Editing an antibody Fv against a HicA family toxin

The target was a HicA family addiction module toxin from a Chloroflexota bacterium, possibly a single domain of it: MLISEARAVAKRDNRVDAMRRNPSSVRFDDLCRLLEDHGFTMRPHSGGSHRVFRHPQLADNLSIPERRPAVRAVYVKKALRAIDAIEEE

The starting design was an antibody Fv: VH: QVQLQQSGAELVRPGTSVKVSCKASGYTFTKQSIQWIKQRPGQGLEWIGVIYPDSGSTDYNANFKGKATLTADKSSSIVYMQLSSLTSDDSAVYFCARLSYYYGYALAYWGQGTTLTVSS VL: DVVMTQTPLSLPVSLGDQASISCSSSQSLQQFSGNNYLHWYLQKPGQSPKLLIYKASNRASGVPDRFSGSGSGTYFTLKISRVEAEDLGVYFCSQNGYFPGTFGGGTKLEIK

The predicted pose of the binder on its target:
């Protein structure tokens, strides 16, 4: 790997690693922002507590319930797995 | 150097089917979706659908359900689009394209286009 | 679907002129993160579209600095500070902040 390629790989999102280490402490707004920065778009919803995201590189929708003070860890892990499925350049 | 190389122009008769190809290189084929876009003169750009080569999963614009079928061959890194029951409305240039994370998931990589002419 | 409306449809210019192309959306393109997933493409005759501006205001690699994008929410502008012959063609805006992604109708930049 050339030095320039190594630096490109090093531009990966540190928030993903942080959320992997502490999935039980992730705020809903922070997870939504992470998803959007990775190309997910939130679909309009009809009033439920779940927010549905779609990514143009993924066939399946991602449904994340809004919760305070934090999203349940199982949904954070689901979101991170979805990001892993598209995070390649 | 991501490249999308499309098959050549097609001249076909109404009522038949055609299969056009998009060969991908310069990246890990199974890790990126491929989008297809139609361009008729005066009609602008119209999204047809997307294929996810790893799973073979597809999603289509409702206007192209039953018209377009997307498939992928992982061993050759080729995506195919089949258009069925061709009419003159299907005469257009068809592009395959790929998103880029580096460019905010914009369509940064485009094939050269395949011109389809449906002539009686 | 999000409708993208471009104006003008045709923009005749002289070389060296400033040019401005507008794009509006039927709903806000600003996402929870603050990003606007609005992109600009140039298609020269006989060629595929080429990305110029991504996320409203960022130039893609190799795009001259005479191209600038601005705007947020529902209204966006592409400006060319000094038109050159290589800039002629059809400009498209596109959004993919909402599924499905959609395109504006195009603006033809042409010589008077």
């Amino acid at each position: 790997m050339l030095i320039s390629e190594a630096r490109a790989v090093a531009k990966r999102d540190n928030r993903v690693d942080a959320m992997r280490r502490n999935p039980s402490s992730v705020r809903f707004d922070d997870l939504c922002r992470l998803l959007e920065d990775h190309g997910f778009t939130m679909r309009p919803h009809s009033g439920g507590s779940h927010r549905v995201f779609r990514h143009p590189q993924l066939a399946d929708n991602l449904s994340i319930p809004e919760r305070r003070p934090a999203v349940r860890a199982v949904y954070v892990k689901k979101a991170l797995r979805a990001i892993d499925a598209i995070e390649e350049e | 150097q991501v490249q999308l190389q499309q098959s050549g122009a097609e001249l076909v008769r109404p009522g038949t089917s055609v299969k056009v190809s998009c060969k991908a290189s310069g990246y890990t084929f199974t890790k990126q979706s491929i989008q297809w876009i139609k361009q008729r003169p005066g009609q602008g750009l119209e999204w047809i659908g997307v294929i996810y080569p790893d799973s073979g999963s597809t999603d289509y614009n409702a206007n192209f359900k039953g018209k377009a079928t997307l498939t992928a061959d992982k061993s050759s890194s080729i995506v195919y689009m089949q258009l069925s029951s061709l009419t003159s409305d299907d005469s257009a240039v068809y592009f395959c394209a790929r998103l880029s994370y580096y460019y905010g998931y914009a369509l940064a990589y485009w094939g050269q286009g395949t011109t389809l002419t449906v002539s009686s | 679907d999000v409708v993208m409306t471009q104006t003008p449809l045709s923009l005749p210019v002289s070389l060296g002129d400033q040019a401005s192309i507008s794009c509006s959306s039927s709903q806000s393109l600003q996402q929870f993160s603050g990003n606007n997933y609005l992109h600009w493409y140039l298609q020269k005759p006989g060629q595929s579209p080429k990305l110029l501006i991504y996320k409203a205001s960022n130039r893609a690699s190799g795009v001259p600095d005479r191209f600038s994008g601005s705007g947020s929410g529902t209204y966006f502008t592409l400006k060319i500070s000094r038109v050159e012959a290589e800039d002629l063609g059809v400009y498209f805006c596109s959004q993919n902040g909402y599924f499905p992604g959609t395109f504006g109708g195009g603006t033809k930049l042409e010589i008077k």

Every structure here came from a model, and every effect on binding was predicted from those models rather than measured. H: and L: mark the binder's heavy and light chains, each numbered sequentially, and target residues have no prefix.

At the start, CDR-L1 lay against a target helix, with L:F32 on D29 and C32, and L:Q31, L:S33 and L:Y37 around E36. The heavy chain covered the neighbouring loops. H:S33 and H:L99 met P56, H:Y52 rested on L58 and A59, and H:Y105 reached H38, G39 and H55. Salt bridges joined H:D59 to R54 and H:R98 to the terminal E89.

Trial 1. The binder was altered by L:S33→R, and its predicted grip loosened. This CDR-L1 serine had nestled against E36, hydrogen bonding through its backbone. Arginine might seem a natural partner for glutamate, but the variant found no reliable pose, perhaps for lack of room.

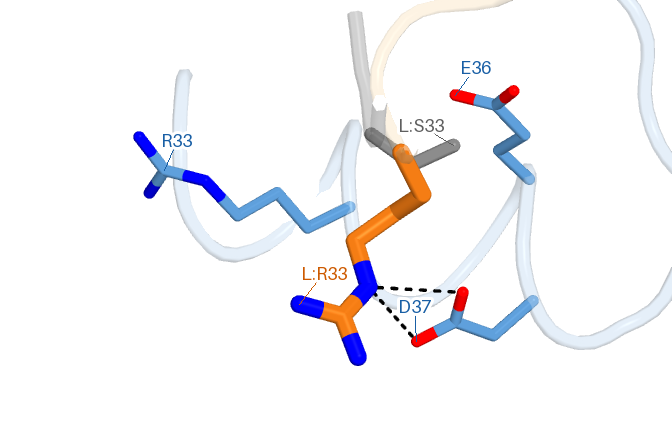
L:S33→R beside R33, E36 and D37, with the old side chain gray, the new one orange and target residues blue. Dashes in these pictures mark polar contacts in a single prediction; the text goes by what most predictions agree on, which may be fewer bonds.

Trial 2. H:Q32→Y rendered the binder neither more nor less potent in the prediction. The CDR-H1 glutamine had only grazed Q57 and E89, whereas tyrosine leaned on Q57. CDR-L3 gained contact with M42, but H:Y101 lost its backbone bond to E89. The starting design remained the current lead.

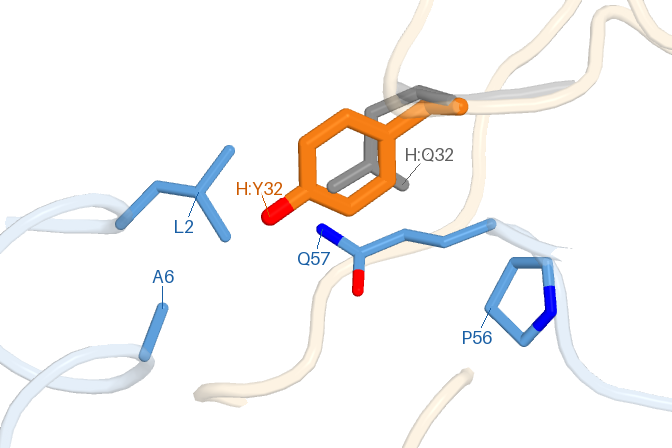
H:Q32→Y near P56 and Q57, with the old binder laid onto the new pose.

Trial 3. When introduced together, H:Y101→R + L:Q31→Y + L:N35→D + L:F99→Y impaired predicted binding. The original residues had touched E89, E36, D37 (faintly) and R54, respectively. An aspartate near D37 could be repelled, but with no dependable model of the complex, no single edit could be blamed.

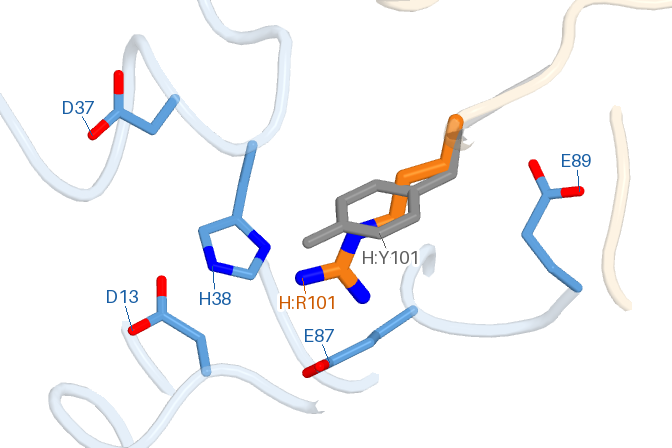
H:Y101→R near E87 and E89, with the variant laid onto the earlier design's pose.

Trial 4. The binder was altered by H:S100→N, which loosened its modelled grip. This CDR-H3 serine had hardly touched E89, yet asparagine left the placement of the Fv uncertain. The contacts did not explain why.

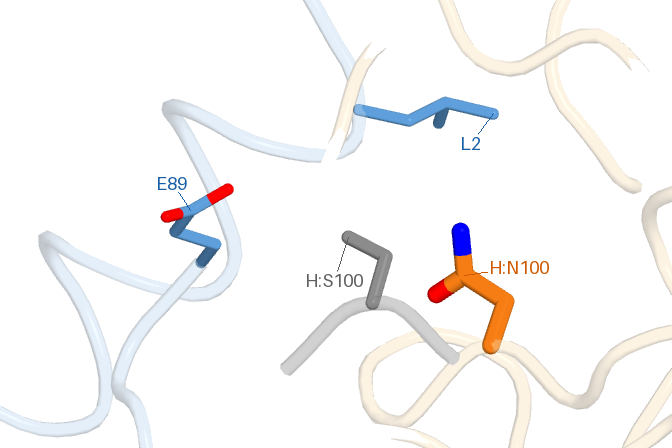
H:S100→N with target residues L2 and E89.

Trial 5. L:S33→K rendered the binder less potent in the prediction. Like arginine, lysine gave no trustworthy pose in place of serine's close fit against E36. A long, positive side chain may have been crowded there, or repelled by the target's R33.

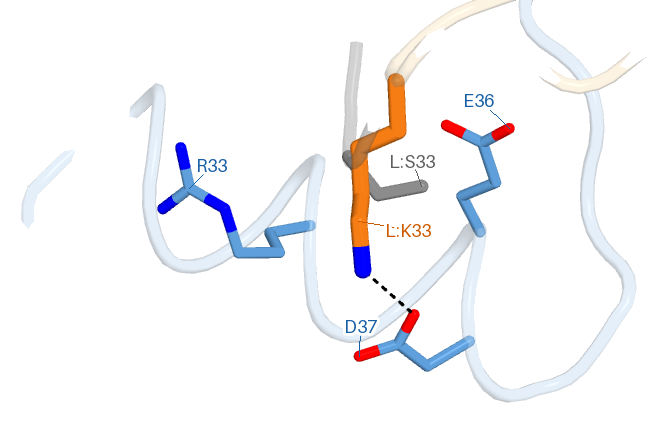
L:S33→K beside R33, E36 and D37.

Trial 6. When introduced into CDR-L1, L:Q31→K had little effect on predicted binding. Lysine kept glutamine's packing on E36 and added a salt bridge. CDR-H3 picked up contacts with E5, while H:Y101 lost its bond to E89. An exposed salt bridge often gains little, since both charges must give up water to form it.

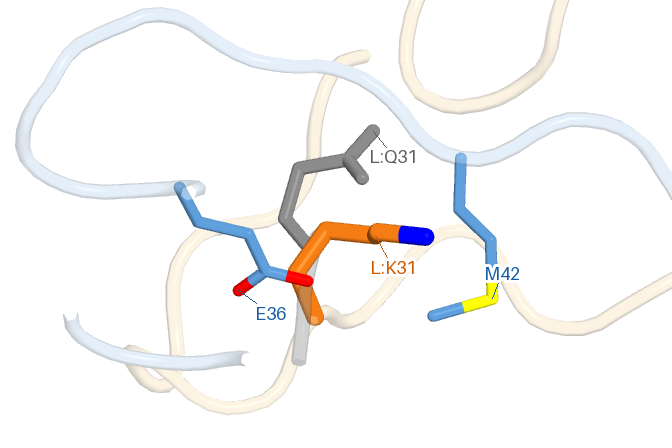
L:Q31→K with E36 and M42.

Trial 7. The binder was altered by L:Y37→F, and its predicted grip stayed much as it was. Removing the hydroxyl cost this CDR-L1 residue its bond to the E36 backbone. The ring settled on T41 instead, and L:Q31 also moved from E36 to T41. The new packing may have offset the loss.

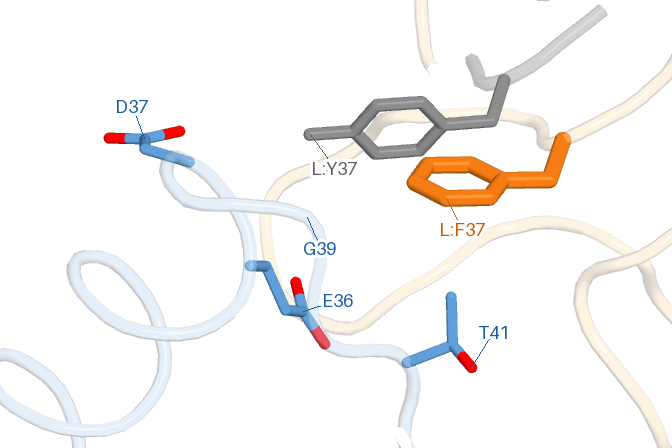
L:Y37→F among E36, D37, G39 and T41.

Trial 8. L:F32→K rendered the binder less potent in the prediction. Phenylalanine had covered D29 and C32 while its backbone bonded to E36. With lysine, the model could not settle on a pose, suggesting that the broad ring suited this helix better than a flexible, charged side chain.

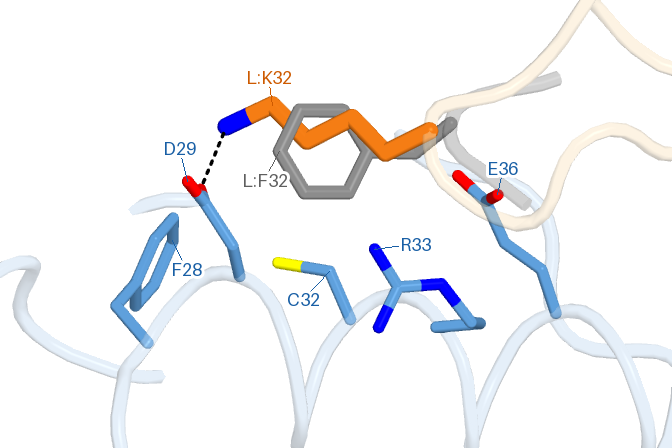
L:F32→K by D29, C32, R33 and E36.

Trial 9. When introduced together, H:Y109→P + L:F32→G + L:S33→G + L:Y98→L impaired predicted binding. The tyrosines had only brushed E89 and M42, but the glycines removed side chains that lay on the helix. No convincing complex emerged. Lost packing and a floppier CDR-L1 were plausible causes, as was proline distorting CDR-H3.

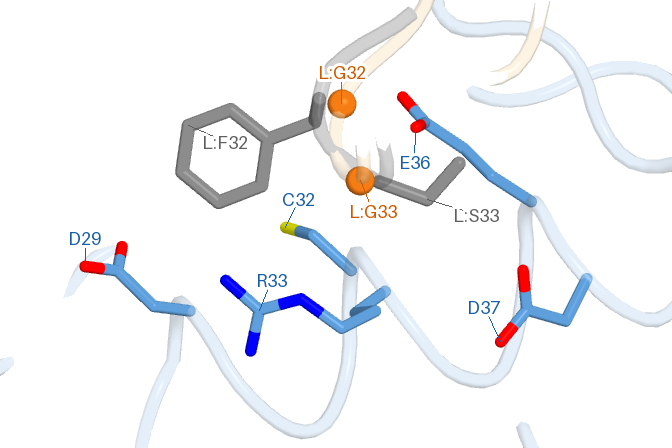
L:F32→G and L:S33→G near D29, C32 and E36, with the variant laid onto the earlier design's pose.

Trial 10. The binder was altered by L:Q31→N, leaving its computed grip about the same. The shorter amide still lay against E36. Next door, L:S33 traded its backbone bond to E36 for a bond to D37, and L:F32 left D29. L:31 seemed tolerant of different polar side chains.

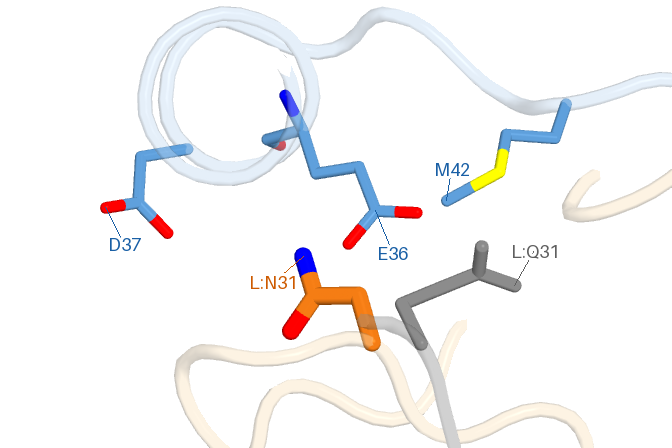
L:Q31→N with E36, D37 and M42.

Trial 11. L:S33→Q rendered the binder less potent in the prediction, again without a reliable pose. Glutamine is uncharged, so its resemblance to arginine and lysine here pointed to size: the spot against E36 probably needed a small residue.

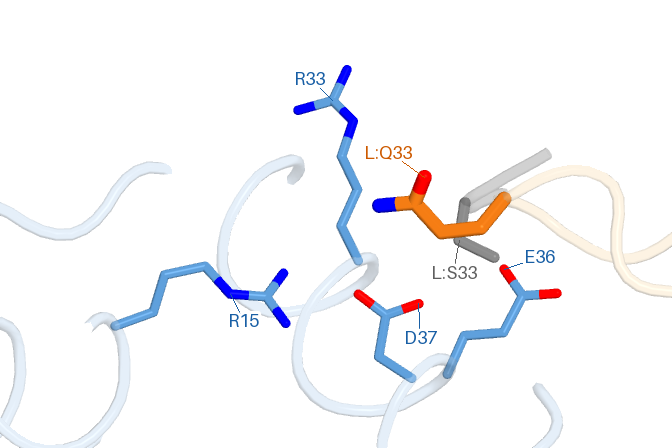
L:S33→Q beside R33, E36 and D37.

Trial 12. When introduced together, H:Q32→S + H:D54→G + L:F32→I + L:Y37→F impaired predicted binding and left the docking in doubt. L:Y37→F had been neutral alone, and the heavy-chain positions had made little or no contact. Losing the L:F32 ring was therefore a suspect, though an unproven one.

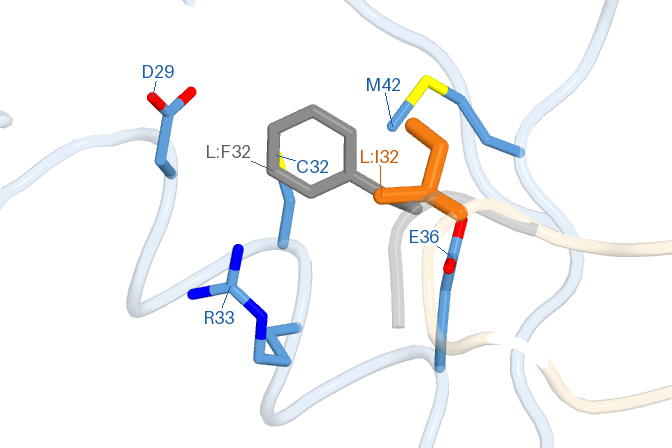
L:F32→I by D29, C32, R33 and E36.

Trial 13. The binder was altered by H:Y105→F, and its predicted grip tightened greatly. This CDR-H3 tyrosine had bonded to the H38 backbone and rested on G39 and H55. Phenylalanine gave up the bond, but packed against all of them and I86 too. The pose shifted, bringing H:Y101 onto I86 and H:Y102 to E88. A ring with no hydroxyl to satisfy could apparently sit more snugly in this partly hydrophobic patch. The variant became the current lead.

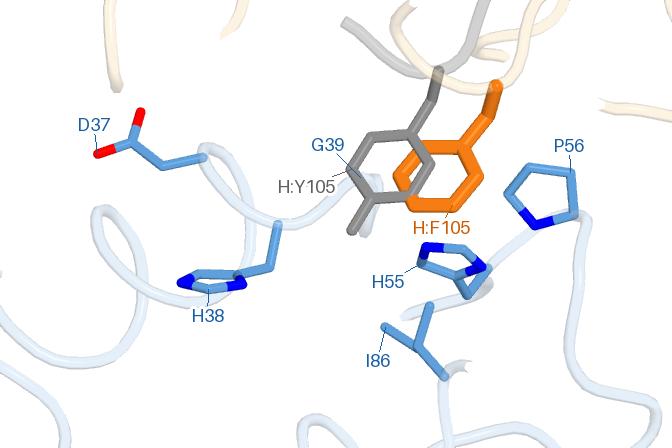
H:Y105→F among H38, G39, H55 and I86.

Trial 14. H:Y109→R rendered the binder far less potent in the prediction. In the current lead, this CDR-H3 tyrosine had packed on E89 and hydrogen bonded to it. Arginine made no lasting contact despite its complementary charge. The Fv shifted, losing its holds on I86, E88 and the L58 backbone, so the tyrosine may have been steadying the whole pose.

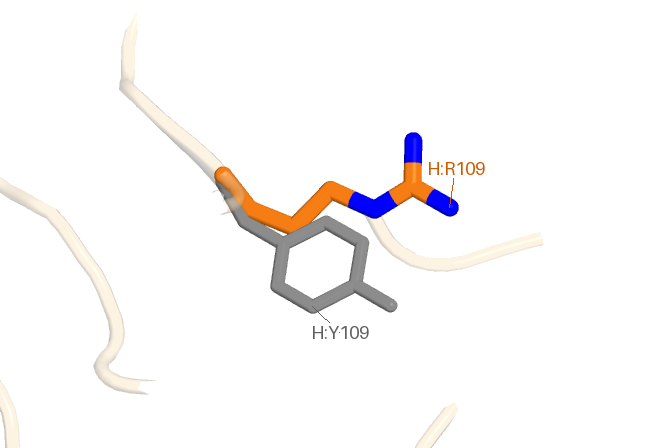
H:Y109→R, with the old binder laid onto the new pose and no target residue close enough to draw.

Trial 15. When introduced into CDR-H3, H:L99→F impaired predicted binding. Leucine had fitted against both P56 and Q57, while phenylalanine touched only P56. The shifted pose gave H:K31 a salt bridge to E87 and H:S33 bonds to P56, but broke contacts with Q57, L58 and I86. The ring was probably the wrong shape for this spot.

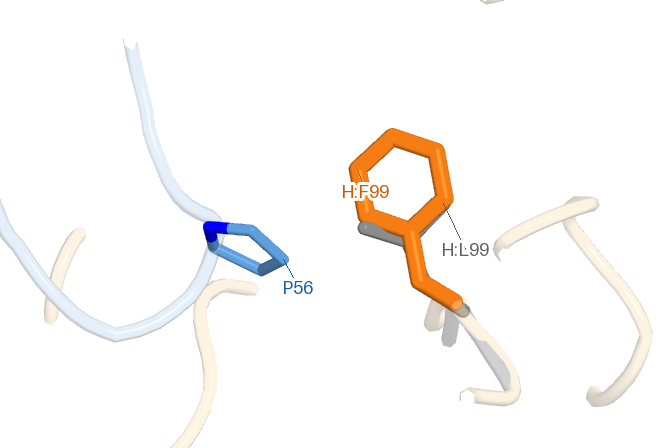
H:L99→F at P56, with the old binder laid onto the new pose.

Trial 16. The binder was altered by H:Y52→Q, which tightened its predicted grip. In CDR-H2, glutamine kept the packing on L58 and A59, let go of Q57, and bonded to the backbone of A59 instead of L58. H:S33 now packed on Q57 and hydrogen bonded to it, perhaps outweighing contacts lost at E87 and E88. This became the current lead.

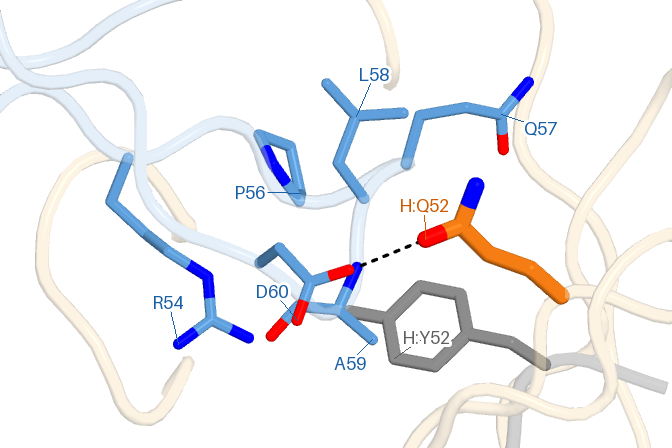
H:Y52→Q along Q57, L58 and A59.

Trial 17. H:D59→M + H:L99→H + L:S33→A + L:Y37→R rendered the binder far less potent in the prediction. Methionine could not keep the salt bridge to R54, and histidine left P56 and Q57 for E88. Alanine lost serine's side-chain bond to E36, while arginine kept a backbone contact with E36 but lost D37 and G39. The pose moved as well, and the damage could not be pinned on one edit.

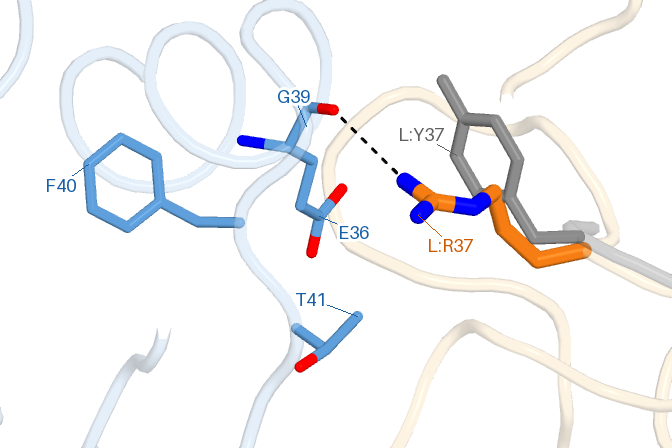
L:Y37→R near E36, G39, F40 and T41, with the old binder laid onto the new pose.

Trial 18. When introduced together, H:S33→N + H:Q52→Y + L:N96→I + L:F99→R improved predicted binding. Asparagine bonded to the backbones of P56 and Q57, where serine had engaged Q57 alone, and the restored tyrosine regained the L58 backbone. In CDR-L3, isoleucine drew back from P56, while arginine bonded to its backbone. That arginine also sat against the like-charged R54, and the H:D59 salt bridge vanished. Backbone bonding may have paid for this, but no edit could claim the credit alone. Since glutamine had earlier beaten tyrosine, the best choice at H:52 may depend on its neighbours. The variant became the current lead.

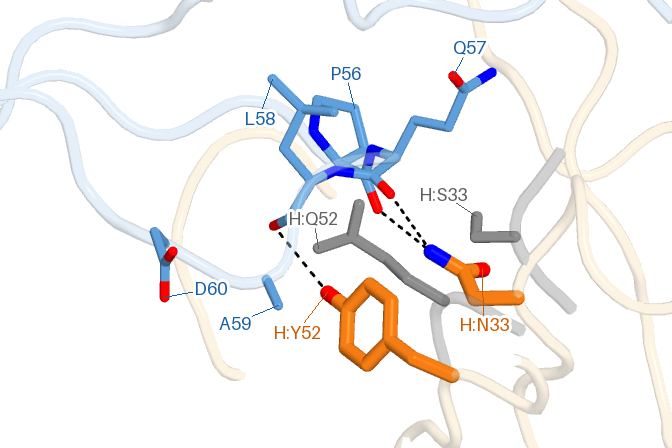
H:Q52→Y and H:S33→N along P56, Q57, L58 and A59.

That design was the best overall, with a confidently modelled interface and far better predicted binding than the start. It carried H:S33→N + H:Y105→F + L:N96→I + L:F99→R: VH: QVQLQQSGAELVRPGTSVKVSCKASGYTFTKQNIQWIKQRPGQGLEWIGVIYPDSGSTDYNANFKGKATLTADKSSSIVYMQLSSLTSDDSAVYFCARLSYYYGFALAYWGQGTTLTVSS VL: DVVMTQTPLSLPVSLGDQASISCSSSQSLQQFSGNNYLHWYLQKPGQSPKLLIYKASNRASGVPDRFSGSGSGTYFTLKISRVEAEDLGVYFCSQIGYRPGTFGGGTKLEIK

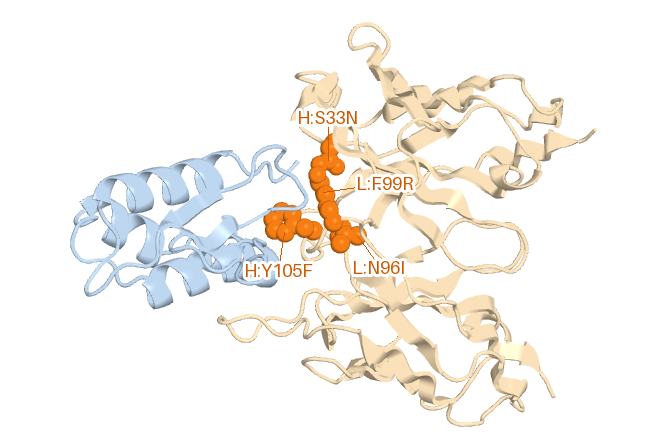
The final complex, with the target pale blue, the binder pale orange and side chains that differ from the start as orange spheres.

For this target, the predictions favor a plain aromatic ring at H:105, against G39, H55 and I86, the site of the clearest gain. Along the P56–A59 loop, they favor leucine at H:99 and hydrogen bonds to the exposed backbone, supplied in the final design by H:N33, H:Y52 and L:R99. Glutamine also served at H:52. At the acidic tail, H:K31, H:Q32 and H:Y101 made the final contacts, and tyrosine was preferred to arginine at H:109.

On the helix around E36, the predictions favor keeping phenylalanine at L:32 and a small serine at L:33, with more freedom for polar residues at L:31 and either tyrosine or phenylalanine at L:37. They argue against long side chains at L:33, a ring at H:99, and adding positive charge simply because an acid is nearby. Close packing and backbone hydrogen bonds appeared to matter more than matching charges.